The binder covers a patch of an SCO family protein from an Acidobacteriota bacterium, where helices display phenylalanines beside several charged side chains and neighboring loops add prolines and tyrosines.

Target sequence: MKNRLLRCAGGSLLLGMVLAGGCRPAHEWRGEVVDPPAAVDLAGTNWDGEPFRLGDLEGKVTVLFFGYTYCPDVCPFTLARMKELYGRLGERAEEVAVVFVSVDPRRDSVAKLASYVPNFDRRFYGLHLDPAQLDSAKEGFDLTIQYGQPKDGPGTDSYYYVDHTGSLFVIDRQGRLRLRFPPNSSADELLPDVEALLAG

Starting minibinder, 86 residues: EAEVIGANEDDVRLYRYREGDETKYELEAGGETYRATKDETSSDNFTKFTARNRDDGEAEQLVVIRDKRTGDLTIIPIENYPPLLQ

This is the structural model for those sequences.
């Protein structure tokens, strides 16, 4: 009749072991579930000049996405949505990291990122990756990146667009990729899943 | 009469007012007054404005992103905001 409490995540009970908070009903994920959860890594330089590695965020839930500073409107509104998510999280925002990763290392220097990312929230990471680090990220996150042709020819610092994977990647406290969301996902869509990962 | 429709912790205020049949916007930031124009590229949750403190080529220009739910403002100097390709 009652008691669908079959087991707690991650183990068997032995001798009636105490579980903090007890078992919960299964959460219904809004995002696309990555199954099995994938170990991911990424390294770069943050907009403040400090070296960064994804492992530095262990213990936090991370929302990570790829973009570039010459991306009209899509990237600024995504960062604005992350600022809204922080507002919704309140005190729990300290347990959530937001990571903007540039796919355009030629134009997105550390200095350029410093002029851009902190305008949204100074707690956000904004990463410059060298070409080898970017190649590693492309493999680790299964990214597609295509660079448009510059007006002044290849290898110049002209205007160009970059076509790239726009997904939001959600990484749990253990550094495992758990969810993907479409690029324009709202704070309302993200919040329940982020809170579930914070809880568990 | 002007209505405050946005603010942030840096003592920035965004006003909306009417002049005849037209709705107008004004930003006060850093002791300066900027005339603001609502941009058509706003999203469902955000309104974007371009604000300028003068009408000539020496204008300081800001991009203003307003959260429609809270009125919170994000201010970005226009030189740091992505340009549109022509």
């Amino acid at each position: 009749m009652k008691n669908r409490l079959l087991r707690c995540a991650g183990g068997s009970l032995l001798l009636g072991m105490v579980l903090a908070g007890g078992c919960r009903p299964a959460h219904e994920w809004r995002g696309e579930v990555v199954d099995p959860p994938a170990a991911v890594d990424l390294a770069g330089t943050n907009w403040d000049g400090e070296p960064f590695r994804l492992g530095d965020l262990e213990g936090k839930v991370t929302v990570l996405f790829f973009g570039y500073t010459y991306c009209p409107d899509v990237c600024p509104f995504t960062l604005a949505r992350m600022k809204e998510l922080y507002g919704r999280l309140g005190e729990r925002a300290e347990e959530v990291a937001v990571v903007f990763v540039s796919v355009d290392p030629r134009r997105d220097s550390v200095a350029k990122l410093a002029s851009y990312v902190p305008n949204f929230d100074r707690r956000f990471y904004g990463l410059h990756l060298d070409p080898a680090q970017l190649d590693s990220a492309k493999e680790g996150f299964d990214l597609t990146i295509q660079y448009g042709q510059p007006k002044d020819g290849p290898g110049t610092d002209s205007y160009y667009y970059v076509d790239h994977t726009g997904s939001l990647f959600v990484i749990d406290r253990q550094g495992r990729l758990r969810l993907r969301f479409p690029p324009n996902s709202s704070a309302d869509e993200l919040l329940p899943d982020v809170e579930a990962l914070l809880a568990g | 009469e002007a209505e405050v429709i946005g603010a942030n912790e840096d003592d920035v205020r965004l006003y909306r007012y009417r002049e005849g049949d037209e709705t107008k916007y004004e930003l006060e930031a850093g002791g300066e007054t900027y005339r603001a124009t609502k941009d058509e590229t706003s999203s469902d949750n955000f309104t974007k404005f371009t604000a300028r403190n003068r009408d000539d080529g020496e204008a300081e220009q800001l991009v203003v992103i307003r959260d429609k739910r809270t009125g919170d403002l994000t201010i970005i100097p226009i030189e740091n905001y992505p340009p549109l390709l022509q």

None of these binders has been made or assayed, and every structure and effect on binding is a prediction.

In the starting model, binder F46 and I65 lie against target F77, while binder T74 and I76 meet target F120. Salt bridges join binder K48, R69 and D72 to target D73, E84 and K83, respectively. The binder's tail, from Y81 to L85, runs across the target loops around P72 and Y159. Each mutant is built on the best design so far, the incumbent, and is compared with it.

R69L/I76Q/P77V/L85Y is predicted to diminish binding greatly. The mutant cannot be placed reliably on the target, so only the old contacts offer clues. Leucine cannot form the salt bridge from binder R69 to target E84, glutamine brings a polar group where binder I76 meets target N119 and F120, and tyrosine enlarges a tail residue that lies against target Y159, Y160 and Y161. Any of these could contribute.

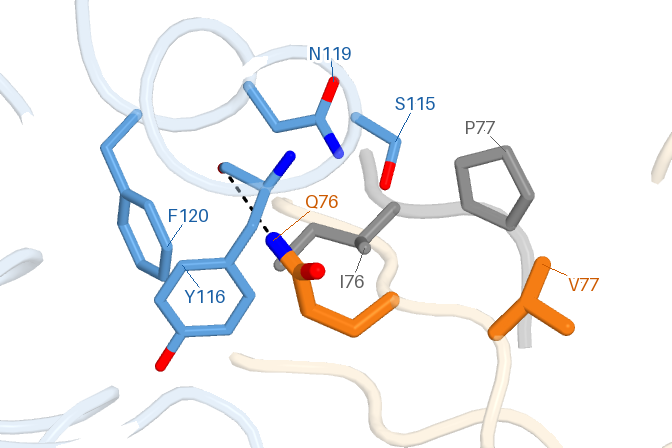
Binder changes I76Q and P77V near target N119 and F120, with old side chains gray, new ones orange and target residues blue. The close-ups each come from a single predicted structure, whose polar contacts are dashed; the discussion ignores those that don't recur across predictions.

S42N/S43G/F46Q/R69T ranks lower. Binder F46, on strand 5, spans target F77, A80 and R81, whereas glutamine no longer reaches R81. Threonine at binder position 69 gives up the salt bridge to target E84, and loop positions 42 and 43 only graze the target before and after. The lost ring and the lost charge pair are both plausible causes.

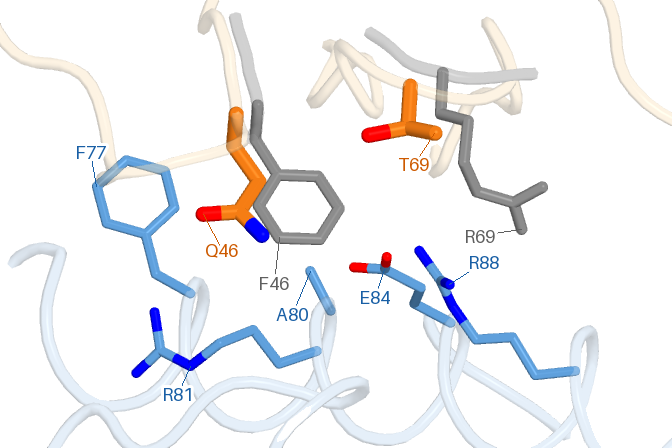
Binder changes F46Q and R69T with target F77, A80, R81, E84 and R88.

With G20D/S42E/S43D/D44E, predicted binding is stronger, and this mutant becomes the incumbent. All four changes lie in binder loops, but only D43 engages the target steadily. Where serine merely brushes target F77, aspartate rests against it and forms a salt bridge with target R81. That pairing is a likely source of the gain, although it is not tested apart from the other changes.

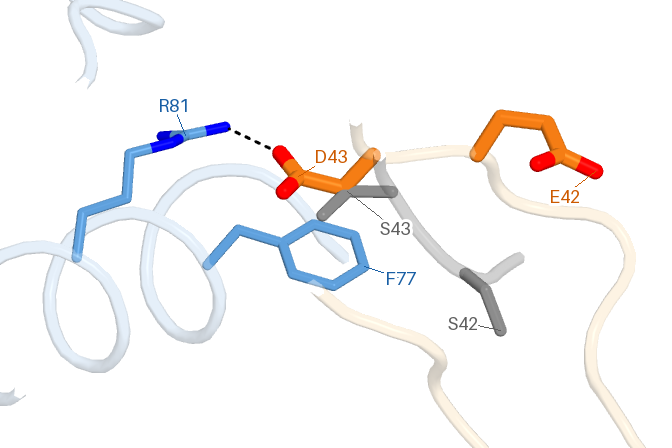
Binder changes S43D and S42E with target F77 and R81.

T74Y is predicted to destabilize the complex. On binder strand 7, threonine hydrogen-bonds to target K83 and touches N119 and F120. Tyrosine contacts target A80, K83 and F120, but the hydrogen bond disappears, as does the salt bridge from binder D72 to K83. The large ring seems to disturb the polar contacts around this lysine.

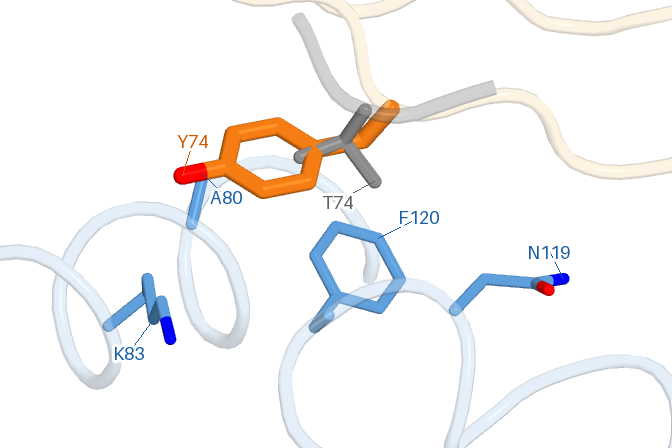
Binder change T74Y among target A80, K83, N119 and F120.

N80D leaves predicted binding about the same, and the incumbent stays. The asparagine, in the binder's tail, hydrogen-bonds to both the backbone and the side chain of target S115. Aspartate, which lacks the amide donor, still touches S115 but makes neither bond. New hydrogen bonds elsewhere, including one from binder K48 to the backbone of target P72, may compensate.

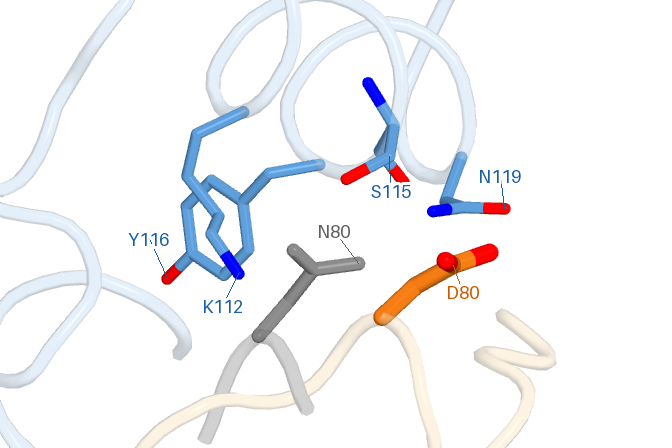
Binder change N80D with target K112, S115, Y116 and N119.

For L73M, predicted binding is weaker. This strand 7 leucine has little contact with the target, and the mutant actually gains a hydrogen bond from its backbone to target K83. Elsewhere some packing is gained and some lost. The contacts do not account for the result.

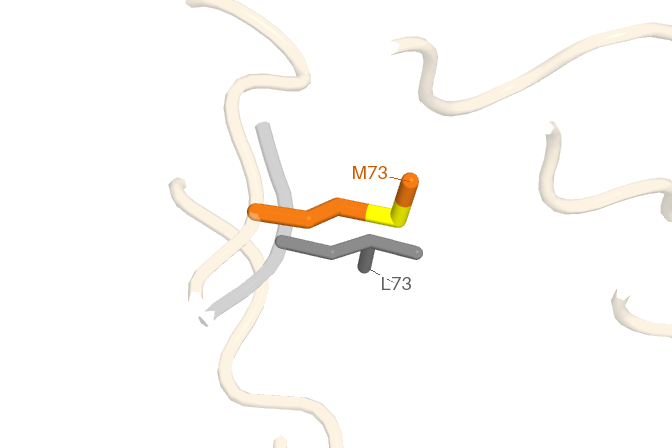
Binder change L73M, with no target residue near enough to show.

F46I/L84F ranks far lower. Isoleucine at binder position 46 keeps target F77 but loses A80 and R81, and binder T41 loses its hydrogen bond to target D73. The new phenylalanine in the tail does pick up target P72. A shorter, branched side chain probably covers the helix less well than the ring of F46, though either change could be responsible.

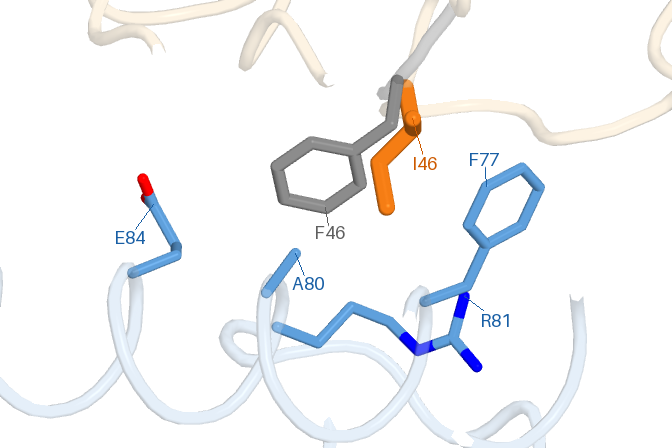
Binder change F46I facing target F77, A80, R81 and E84.

I65E is predicted to be severely damaging. In the incumbent, this strand 6 isoleucine sits against target P76 and F120, and with glutamate no dependable model of the complex emerges. The likely reason is that a carboxylate must shed water to enter this nonpolar site, and neither a proline nor a phenylalanine side chain offers a hydrogen bond in return.

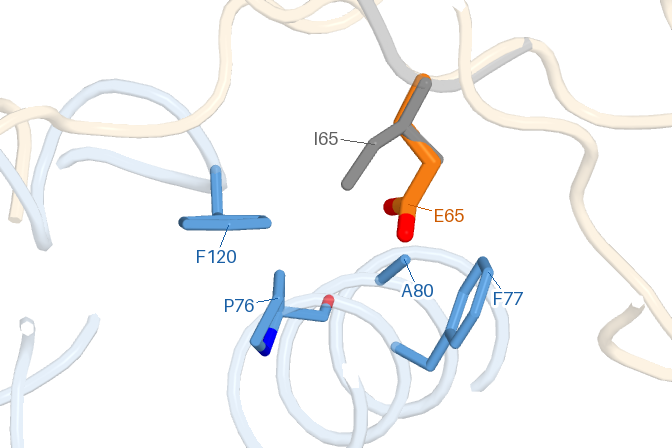
Binder change I65E, overlaid on the incumbent's pose, with target P76, F77, A80 and F120.

N45D/D67N is predicted to boost binding, and both changes are carried forward. Binder loop residue 45, previously in only glancing contact with target E84, now forms a salt bridge with target R81. On strand 6, D67 has no steady partner, whereas N67 hydrogen-bonds to target E84. Both changes suit the local charges, adding an acid beside an arginine and replacing an acid with a donor beside a glutamate, so either may supply the benefit.

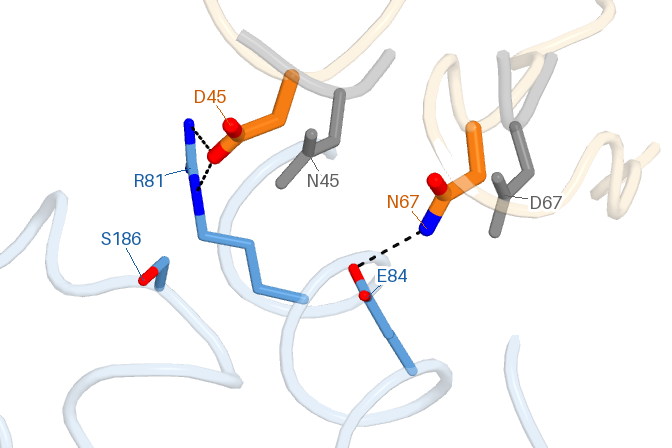
Binder changes N45D and D67N with target R81, E84 and S186.

Predicted binding for I65Y/D72W/N80W/Q86Y is much weaker. The tryptophans remove the side chains that form the salt bridge to target K83 and the hydrogen bond to the backbone of target S115, while tyrosine adds bulk where binder I65 meets target F77. Crowding and lost polar contacts are reasonable suspects, but the mutant's placement is too uncertain to tell.

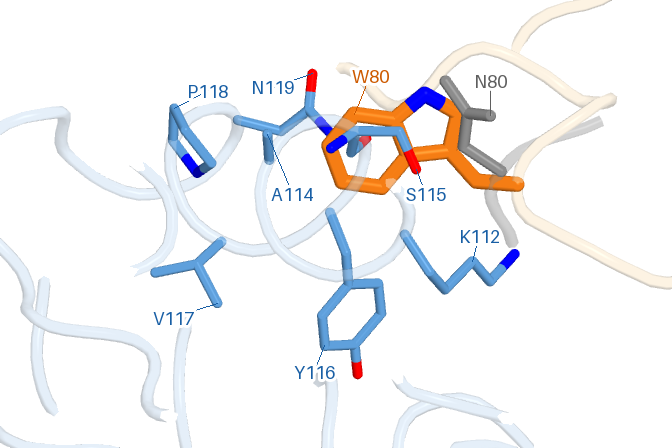
Binder change N80W, overlaid on the incumbent's pose, near target K112, S115, Y116 and N119.

V4L/Y81F is predicted to be tolerated, with no clear gain, and is not adopted. Binder position 4, on strand 1, has no steady target contact with either side chain. In the tail, removing the hydroxyl of Y81 costs a hydrogen bond to target D73, but the ring stays on target P76 and also reaches P72. This suggests that the hydrogen bond is dispensable.

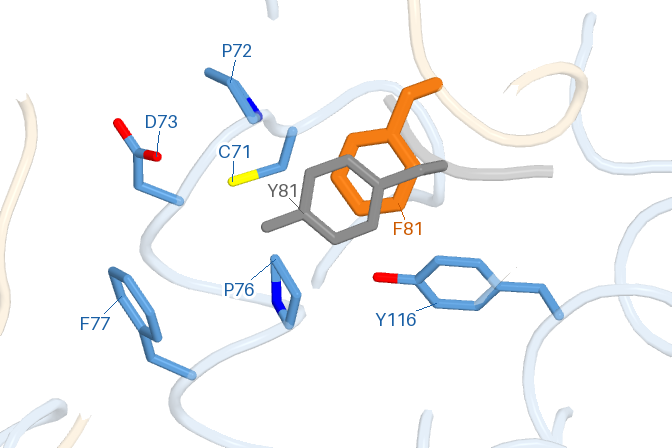
Binder change Y81F with target P72, D73, P76 and their neighbors.

T41Y/D45Q/F46D/I75L is predicted to destabilize the complex greatly. No trustworthy arrangement is available to inspect, but three of the changes alter established contacts: binder T41 with target D73 and F77, binder D45 with target R81, and binder F46 with target F77, A80 and R81. Putting a charge in place of the phenylalanine ring may be especially costly.

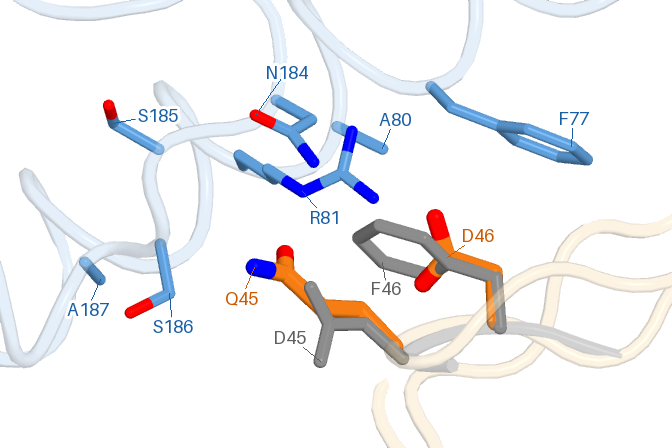
Binder changes F46D and D45Q, overlaid on the incumbent's pose, near target F77, A80 and R81.

The mutant N67R/L85A ranks much lower. Arginine trades the hydrogen bond to target E84 for a salt bridge, which looks favorable in isolation. Alanine, however, loses the leucine's contacts with target Y159 and Y161, and binder Y81 and P82 lose contacts with target D73 and P76, respectively. A loosened tail may explain the drop, though the bulkier arginine cannot be excluded.

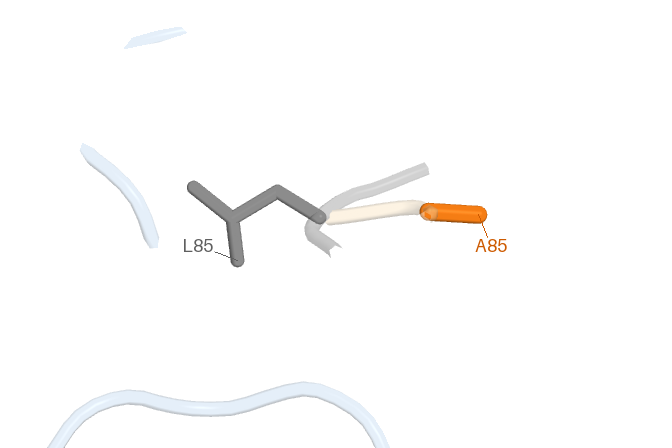
Binder change L85A, with the incumbent overlaid on the new pose and no target residue within drawing range.

T41E/F46A is predicted to diminish binding sharply. In place of the hydrogen bond from binder T41, glutamate sets a negative charge beside target D73. Alanine at binder position 46 touches target F77 but falls short of A80 and R81. Repulsion and reduced packing probably act together.

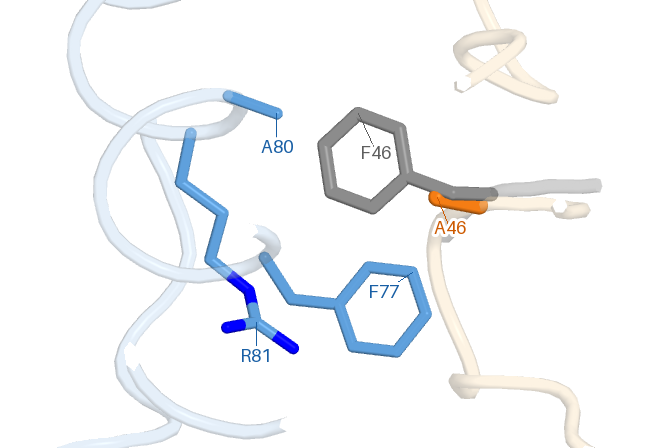
Binder change F46A opposite target F77, A80 and R81.

F46I/R69E/Y81R/L85Y is predicted to be highly damaging. The binder shifts on the target, and its I46 again reaches only target F77. Binder E69 finds a salt bridge with target R88 but lies near the like charge of target E84. In the tail, the new arginine has no steady contact, and Y85 rests on target P72 instead of Y159 and Y161. With so much rearranged, no single change can be blamed.

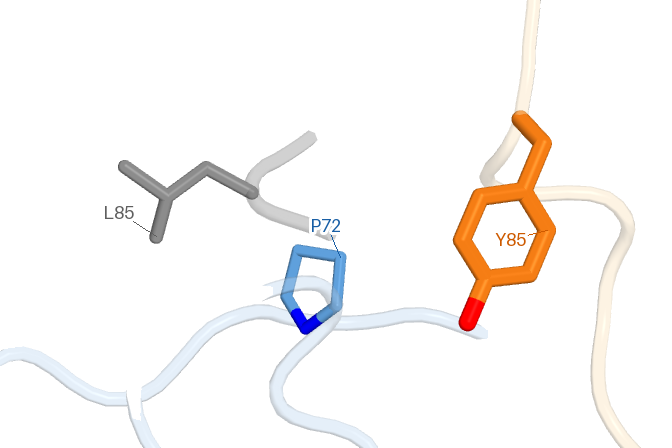
Binder change L85Y near target P72, with the incumbent overlaid on the new pose.

L85P ranks about level with the incumbent, which is retained. Proline keeps the leucine's contact with target Y161 and exchanges Y159 for P72. This end of the binder's tail apparently accepts another nonpolar shape when some packing is preserved.

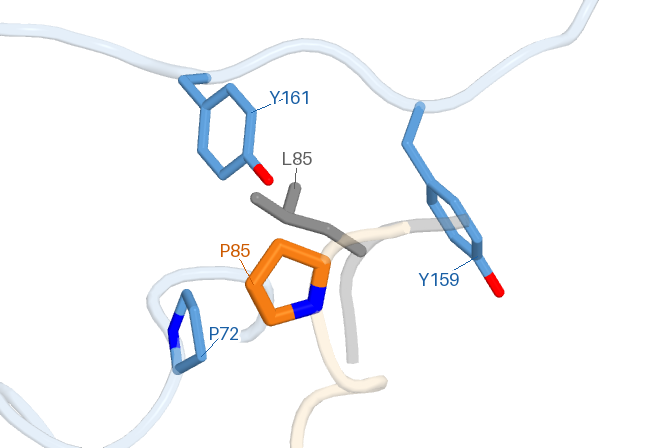
Binder change L85P with target P72, Y159 and Y161.

With L73K, predicted binding is far weaker. The binder's backbone at this position hydrogen-bonds to target K83 both before and after, so the contacts offer no explanation. Since methionine also ranks lower here, leucine may help support strand 7 within the binder's own fold.

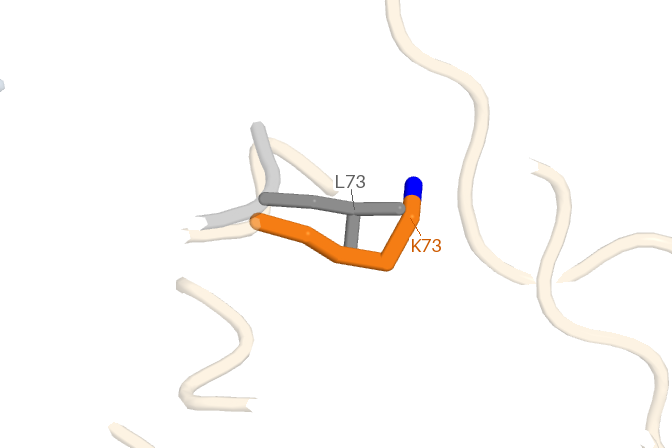
Binder change L73K, with no target residue close enough to appear.

K48L is predicted to be advantageous, and the mutant becomes the incumbent. On binder strand 5, lysine forms a salt bridge with target D73, whereas leucine only skims target F77. Binder I65 gains contact with target F120, while the tail loses some packing and the hydrogen bond from Y81 to target D73. These contacts do not clearly explain the gain. One possibility is that partly burying a lysine near target F77 costs more than its salt bridge returns.

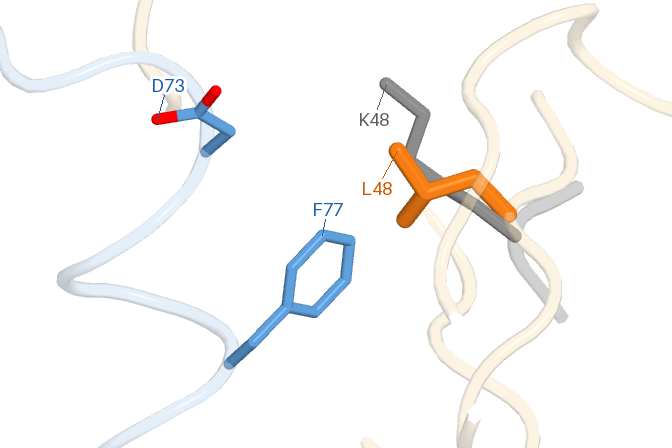
Binder change K48L beside target D73 and F77.

The best design overall carries G20D/S42E/S43D/D44E/N45D/K48L/D67N. It ranks far higher than the starting binder, and its interface is modelled with confidence.

Final sequence: EAEVIGANEDDVRLYRYREDDETKYELEAGGETYRATKDETEDEDFTLFTARNRDDGEAEQLVVIRNKRTGDLTIIPIENYPPLLQ

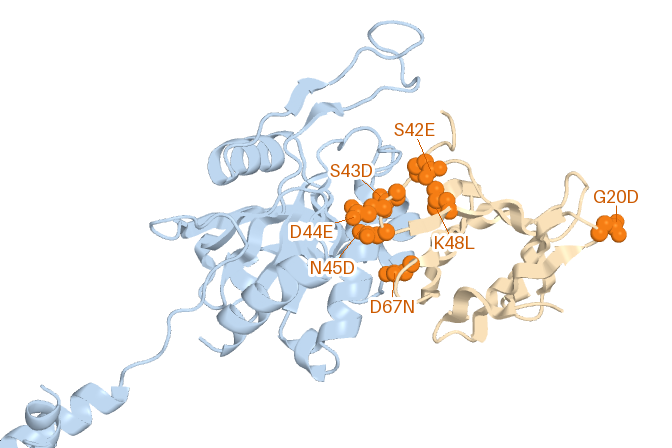
The whole final complex, with the target pale blue, the binder pale orange and side chains that differ from the start shown as orange spheres.

Against this target, the predictions favor a nonpolar center, with binder F46, I65 and I76 covering target F77 and F120. Position 65 appears to need a hydrophobic side chain, since glutamate alone there is predicted to be severely damaging. Phenylalanine is the safest choice at 46: every mutant that replaces it ranks lower, although each carries other changes too. Leucine is preferred to lysine at 48, and to both methionine and lysine at 73.

Around that center, the favored design matches the target's charges. Binder acids at 43 and 45 pair with target R81, binder N67 and R69 engage target E84, and binder D72 and the small, polar T74 hold target K83. The tail supplies rings and other nonpolar groups, with binder Y81, P82 and P83 lying against target P76, the loop from Y70 to P72, and Y159. There is some latitude here, as aspartate at binder position 80, phenylalanine at 81 and proline at 85 are predicted to be tolerated.

The predictions argue against charge in the nonpolar center and a bulky ring at binder position 74. With less certainty, because the changes come in combination, they also disfavor acids facing target D73 or E84, large aromatics in place of the binder's polar contacts, and tail changes that give up packing against the target's loops.